Sequence edits in a minibinder against a bacterial hydrogenase maturation protease

Target, hydrogenase maturation protease: MSPPTPTLVIGIGHEWRGDDAAALLVARHLREQDCPQVLVREMSGNAADLLNTWQEAAAVMVVDAIHGPAAPGTIYRFDAQSEPLPADLFPACSTHAWGVAEAVALGRILQCLPPTLIIYGIVGQNFGLGTGLSPPVAPAIPEVAQRILKEIEYLKR

Starting binder: FEKPDPNETPEERAARLERRNKLVRAIMKEVFESSLRRRGLGDPTAEQWAAFDAVQKGREERAARAD

Backbone model:
């Protein structure tokens, strides 16, 4: 009997842009747990790379820092197969490039979205170059990692 | 991408954004076409182009507001 196929977890961010590092830290948190059912990637999040990468797995979880009216550190979960992402919450790698929301939209047009594609958004506070992780965002990192592990356990059923 | 001059005029801003939009559109057009090609699905249909154009237009509008 073949082992179950691992879930691909993609942390999207930029290490030196404040809270835009949050999802990279989630990915590293999961990698440190050395879970055989989890494959971890860190990416800048441009749409071309996402479209190519997430074809590797049937189940994909993406983590990204988002903007929004909610308090910093708030965690959102979106099922990309069920509904379009609220694009205004998802910054690209920069304001000039296609990012996560556009990758999902393009994957839907191309009919190439993974069968399970879940996006976790962490509301950030400060995205400035050279700033560190904001205090209200820090607790979200282990919390998102734990939600992902629970979701992966559910998928094994 | 080009960074704005602190003394940028509205006309200079519009031109900078248009150059950026053209570059991004060209890159993403190639991504769209090559994705179909790699999967053996041929050229994009008119409906797929209309959907692509809608995504690009929405992105251009969001990028302009964030600028």
């Amino acid at each position: 009997m073949s082992p179950p196929t691992p879930t691909l977890v993609i942390g999207i961010g930029h290490e030196w842009r404040g809270d835009d590092a949050a999802a990279l830290l989630v990915a590293r948190h999961l990698r440190e747990q050395d879970c055989p059912q989890v494959l971890v990637r860190e990416m800048s999040g441009n749409a071309a790379d996402l479209l190519n990468t997430w074809q590797e797995a049937a189940a994909v979880m993406v983590v990204d820092a988002i903007h929004g009216p909610a308090a910093p550190g708030t965690i959102y979960r979106f099922d990309a197969q069920s509904e379009p992402l609220p694009a205004d919450l998802f910054p690209a790698c920069s304001t000039h490039a296609w990012g996560v929301a556009e990758a999902v939209a393009l994957g839907r047009i191309l009919q190439c979205l993974p069968p399970t594609l879940i996006i976790y958004g962490i509301v950030g506070q400060n995205f400035g170059l050279g700033t560190g992780l904001s205090p209200p965002v820090a607790p979200a990192i282990p919390e998102v990692a734990q939600r992902i592990l629970k979701e992966i356990e559910y998928l094994k059923r | 991408f080009e960074k704005p001059d602190p003394n940028e005029t509205p006309e200079e801003r519009a031109a900078r954004l248009e150059r950026r939009n053209k570059l991004v559109r060209a890159i993403m057009k190639e991504v769209f076409e090559s994705s179909l090609r790699r999967r053996g699905l041929g050229d994009p249909t008119a409906e797929q182009w209309a959907a692509f154009d809608a995504v690009q237009k929405g992105r251009e509008e969001r990028a302009a507001r964030a600028d």

All structures and binding effects described here were computed, and none was measured.

(1) The binder mutant F1->M, S35->I was predicted to bind better than the starting design. In the first helix, S35 had only grazed target L110, whereas isoleucine packed against both L51 and L110, plausibly a better match for these nonpolar side chains. The terminal M1 gave up phenylalanine's contact with target H96, and binder R39 lost a hydrogen bond to the L110 backbone. This mutant became the template, the best design so far and the basis for further edits.

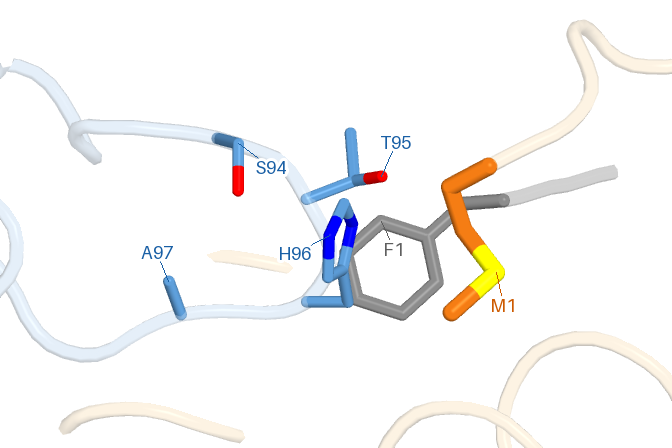
F1->M near target S94, T95, H96 and A97, with the old side chain gray, the new one orange and target residues blue. These views use one predicted model apiece and draw its polar contacts as dashes; the description keeps to bonds found in a majority of the models.

(2) With I27->Y and R59->W, predicted affinity was far higher than the template's. Y27, in the first helix, reached target A48, where isoleucine had made no steady contact. In the second helix, W59 preserved arginine's hydrogen bond to the target A97 backbone and its packing with W98 and E102, and also lay against H96 and A97. The broad indole probably suited this loop, although either edit could have driven the gain. Both were carried forward.

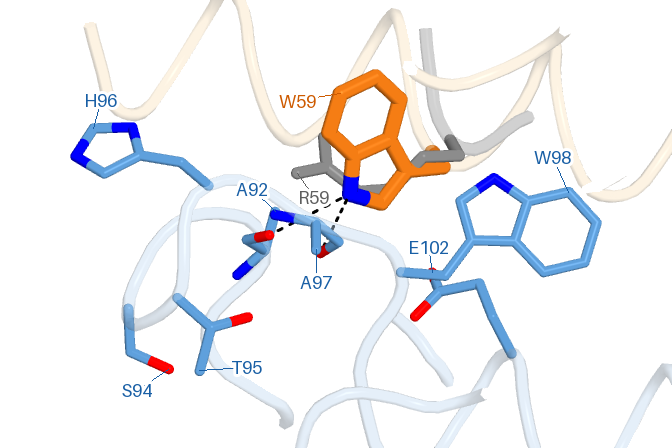
R59->W with target H96, A97, W98 and E102.

(3) For F32->Y, L36->K, R38->M and F52->N, modelled affinity fell sharply, and no reliable complex emerged. In the template, binder F32 and L36 had covered target L110, F32 also met L106 and I109, and F52 rested against W98; R38 only brushed Q55. Placing polar groups at these nonpolar contacts was a likely cause.

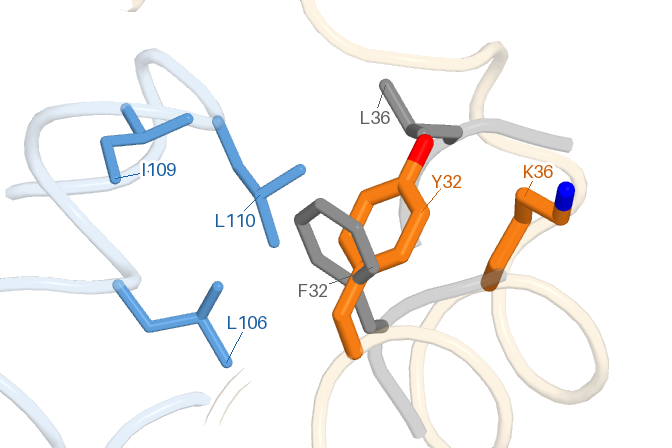
F32->Y and L36->K with target L106, I109 and L110.

(4) The M1->W, W59->I mutant was expected to bind far worse. W1 restored a contact with target H96, but I59 retained only W98 and E102, losing the packing with H96 and A97 and the backbone hydrogen bond. Binder R62 also lost its bonds to the target A87 and F90 backbone while gaining contact with D88. Isoleucine, short and without a side-chain donor, appeared a poor substitute for the indole.

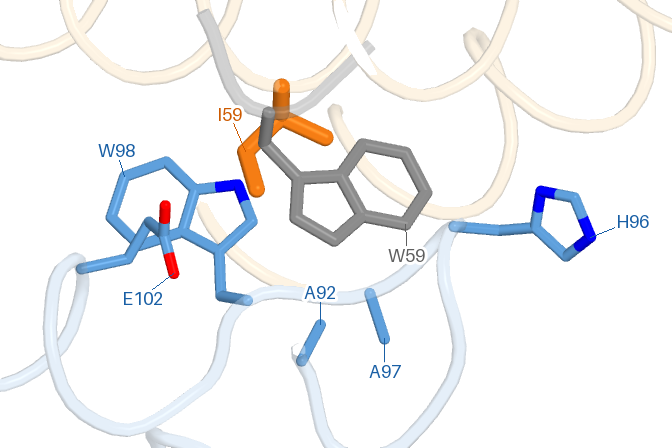
W59->I with target H96, A97, W98 and E102.

(5) After Y27->R and A51->I, computed affinity was lower than the template's. R27 left target A48 and only skimmed H96, while I51, in the second helix, met I109 just as alanine had. Loss of the aromatic contact was the more evident explanation, though neither edit was tested alone.

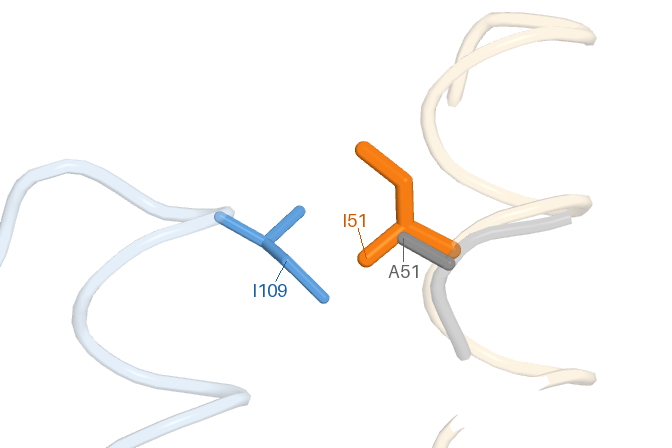
A51->I beside target I109.

(6) For E2->G, V24->M, M28->L and Q56->N, predicted affinity dropped steeply. Binder position 2 remained marginal to target H96, and M24 packed against H96 and A97, where valine had only grazed the loop. L28 still met W98, and N56 kept the hydrogen bond to W98 while also packing against it. These contacts did not explain the decline.

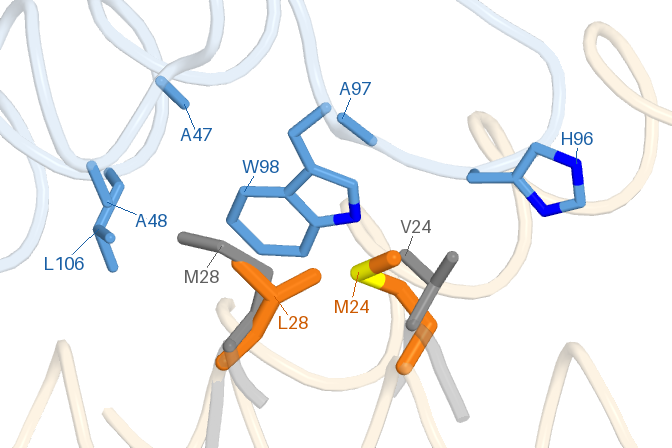
V24->M and M28->L with target H96, A97 and W98.

(7) The mutant carrying A51->E, A54->K, Q56->M and W59->R was predicted to bind much more weakly. E51 still touched target I109, and position 54 stayed clear of the target. M56 could not maintain glutamine's hydrogen bond to W98, and R59 kept the A97 backbone bond but lost H96. Binder F52 and V55 also lost contact with W98, suggesting a general loosening around that ring, which new contacts with target N52 and L106 did not offset.

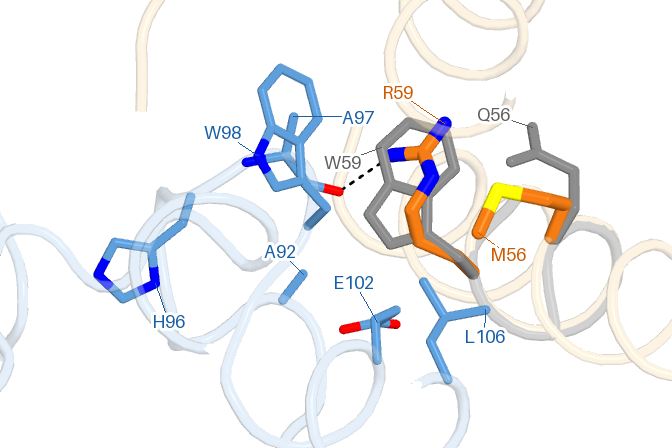
W59->R and Q56->M with target H96, A97, W98, E102 and L106.

(8) With F52->Y and V55->T, modelled affinity was lower. Both second-helix residues still lay against target W98, but T55 lost valine's contact with A105. Each edit introduced a hydroxyl into largely nonpolar packing, where shedding water may have been costly. A new hydrogen bond from binder Q48 to the target I109 backbone did not compensate.

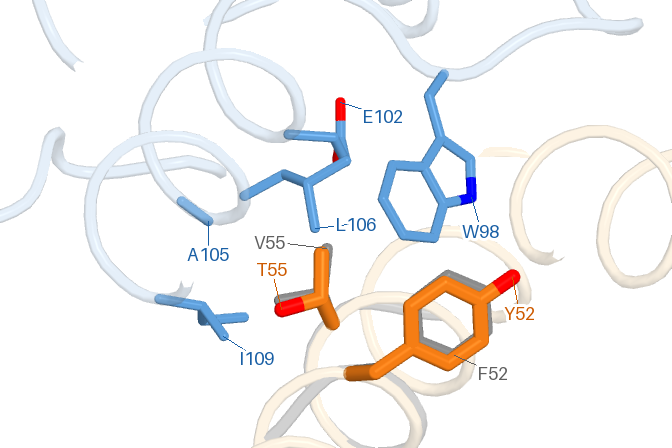
V55->T and F52->Y with target W98, E102, A105, L106 and I109.

(9) For V24->T, Q56->Y, R62->A and R65->Q, expected affinity fell substantially. T24 and Y56 packed against target W98, but the hydrogen bond from position 56 was gone. Near the binder's C-terminus, R62 had bonded to the target A87 and F90 backbone and formed a salt bridge with E102, while R65 had paired with D88. Neither replacement held a steady contact. These polar losses may have contributed together.

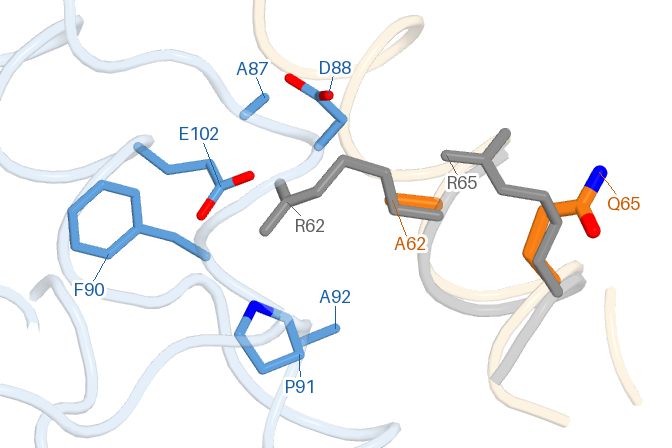
R62->A and R65->Q with target A87, D88, F90 and E102.

(10) The F32->M, R39->I, F52->D, A63->R mutant was predicted to bind far worse and could not be placed on the target with confidence. In the template, R39 had contacted target C112, F32 had covered L106, I109 and L110, and A63 had no steady partner. Substituting a carboxylate for the phenyl ring beside target W98 was a plausible cause, echoing the polar substitution at position 52 in mutant 3.

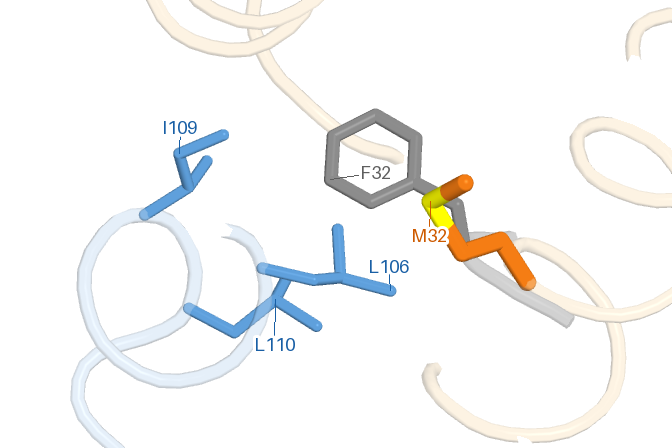
F32->M with target L106, I109 and L110, the mutant laid onto the template's pose.

(11) With F32->Y, I35->V, R38->Q and Q56->Y, computed affinity was below the template's. Y32 retained phenylalanine's target partners, and position 38 remained peripheral. The shorter V35 held L110 but no longer reached L51, and Y56 exchanged the W98 hydrogen bond for packing. Binder W59 also lost its packing with A97. Any of these losses could have mattered.

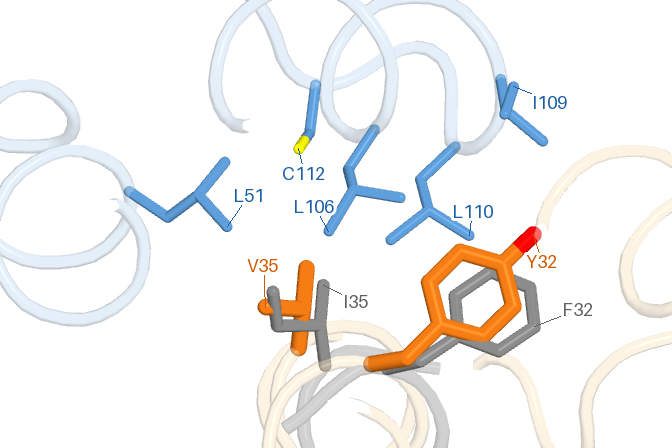
F32->Y and I35->V with target L51, L106, I109 and L110.

(12) For E2->A, Q56->E, A63->L and A66->K, predicted affinity declined. L63 reached target T95 and K66 hydrogen-bonded to H67, both from previously unengaged positions, while A2 lost a faint contact with H96. E56 packed against W98 without glutamine's hydrogen bond. Losing that bond, or placing a charge beside the ring, may have outweighed the additions at the edge.

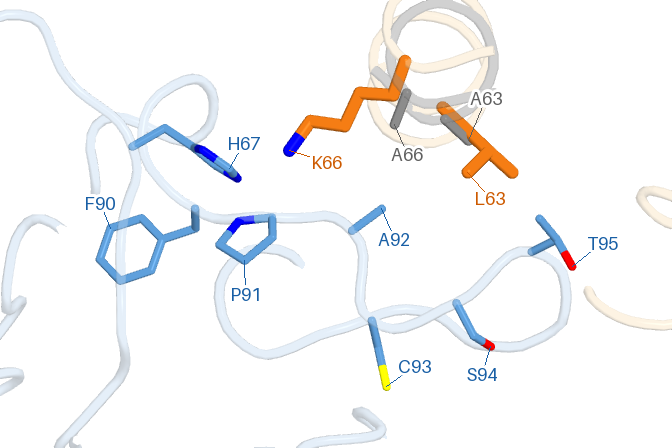
A66->K and A63->L with target H67 and T95.

(13) The F32->K, F52->Y mutant was modelled as binding far worse. K32 still lay along target L106 and L110 but lost I109, and Y52 stayed against W98. F52->Y had been part of a milder decline in mutant 8, which suggested that lysine's charge among the leucines carried an additional penalty.

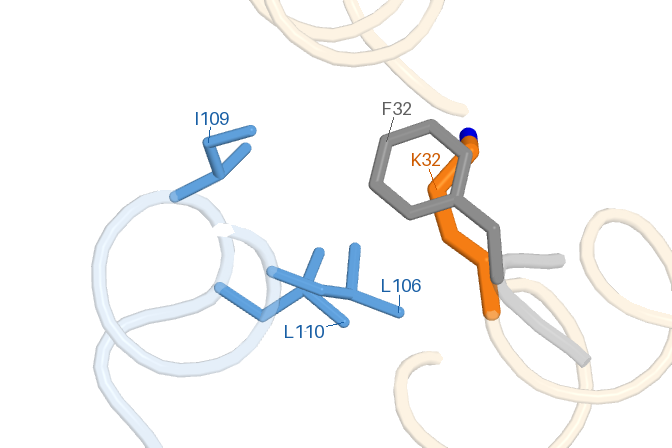
F32->K with target L106, I109 and L110.

(14) After M28->L and R62->Y, expected affinity was much lower. Y62 settled against target P91 and A92, giving up arginine's backbone hydrogen bonds and its salt bridge with E102. L28 kept the contact with W98, but this edit had also appeared in the large decline of mutant 6. A branched side chain may have fitted there less well than flexible methionine, so the loss could not be assigned to position 62.

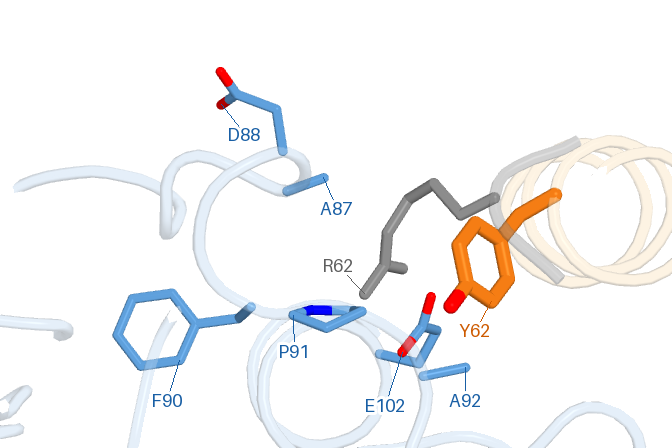
R62->Y with target A87, F90, P91, A92 and E102.

(15) For R62->N and A66->S, predicted affinity stayed about level, and the template was retained. N62 only brushed target A87, S66 only brushed P91 and T95, and binder R65 lost its salt bridge with D88. The arginines' polar network thus appeared dispensable, perhaps because water competes well for such bonds. This pointed to other changes, or to the particular replacements, as the cause in mutants 9 and 14.

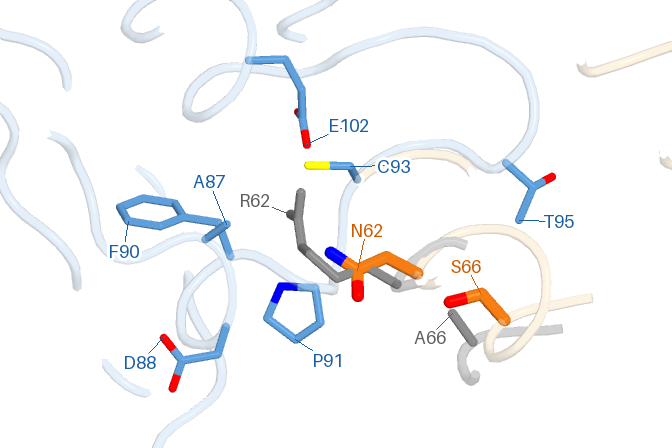
R62->N and A66->S with target A87, D88, P91, T95 and E102.

(16) The F52->N, Q56->M mutant was predicted to bind far worse, with no dependable binding mode. The edits removed both an aromatic contact and a hydrogen bond to target W98. M56 had still allowed a complex in mutant 7, whereas every mutant with asparagine or aspartate at position 52 lacked a reliable one, implicating the loss of the ring.

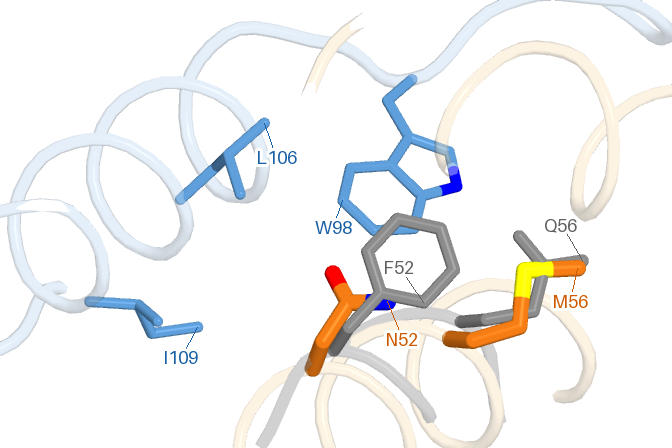
F52->N and Q56->M with target W98, L106 and I109.

(17) With R20->M, F32->M, A51->E and D53->N, computed affinity was higher than the template's. M20, in the first helix, packed against target H96, where the template's arginine had no steady contact. M32 held L106 and L110 but released I109, which E51 touched as alanine had. Position 53 remained out of contact, and binder R39 regained its bond to the L110 backbone. No edit was isolated, but methionine seemed an acceptable nonpolar residue at 32, and lysine's penalty there was more likely due to charge than to losing I109. All four edits were kept.

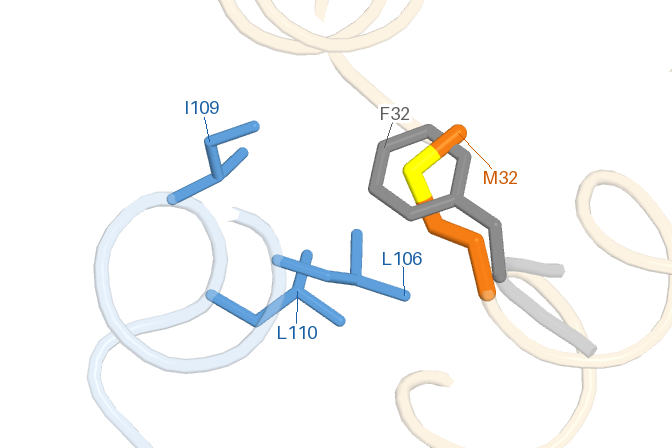
F32->M with target L106, I109 and L110.

Mutant 17 was the best design overall and was predicted to bind far better than the start, with a confidently modelled interface. It combined F1->M, R20->M, I27->Y, F32->M, S35->I, A51->E, D53->N and R59->W.

Final binder: MEKPDPNETPEERAARLERMNKLVRAYMKEVMESILRRRGLGDPTAEQWAEFNAVQKGWEERAARAD

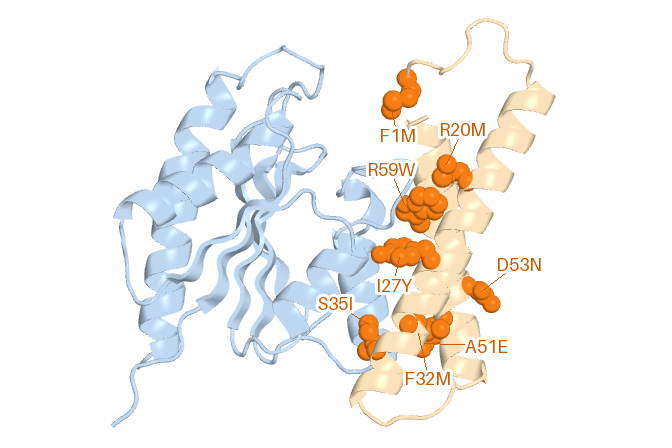
The final complex, with the target pale blue, the binder pale orange and side chains differing from the start shown as orange spheres.

The predictions favored largely nonpolar coverage of two target surfaces, although every edit was tested in combination. Around target W98 and its loop, they favored tryptophan at binder position 59, offering both a broad ring and a backbone hydrogen bond, supported by F52, V55, M28 and the hydrogen-bonding Q56. M20 against target H96 and Y27 against A48 each accompanied a predicted gain. Over target L51, L106 and L110, they favored phenylalanine or methionine at binder position 32, isoleucine at 35 and the original leucine at 36.

Changes to avoid, by these predictions, were small polar or acidic residues at binder position 52, a charge at 32, hydroxyls at 52 and 55, and replacement of W59. Mutants that altered M28 or Q56 also consistently fared worse. The salt bridges of binder R62 and R65 appeared optional, and added contacts near the termini did not make up for disturbing the packing and hydrogen bonds around target W98.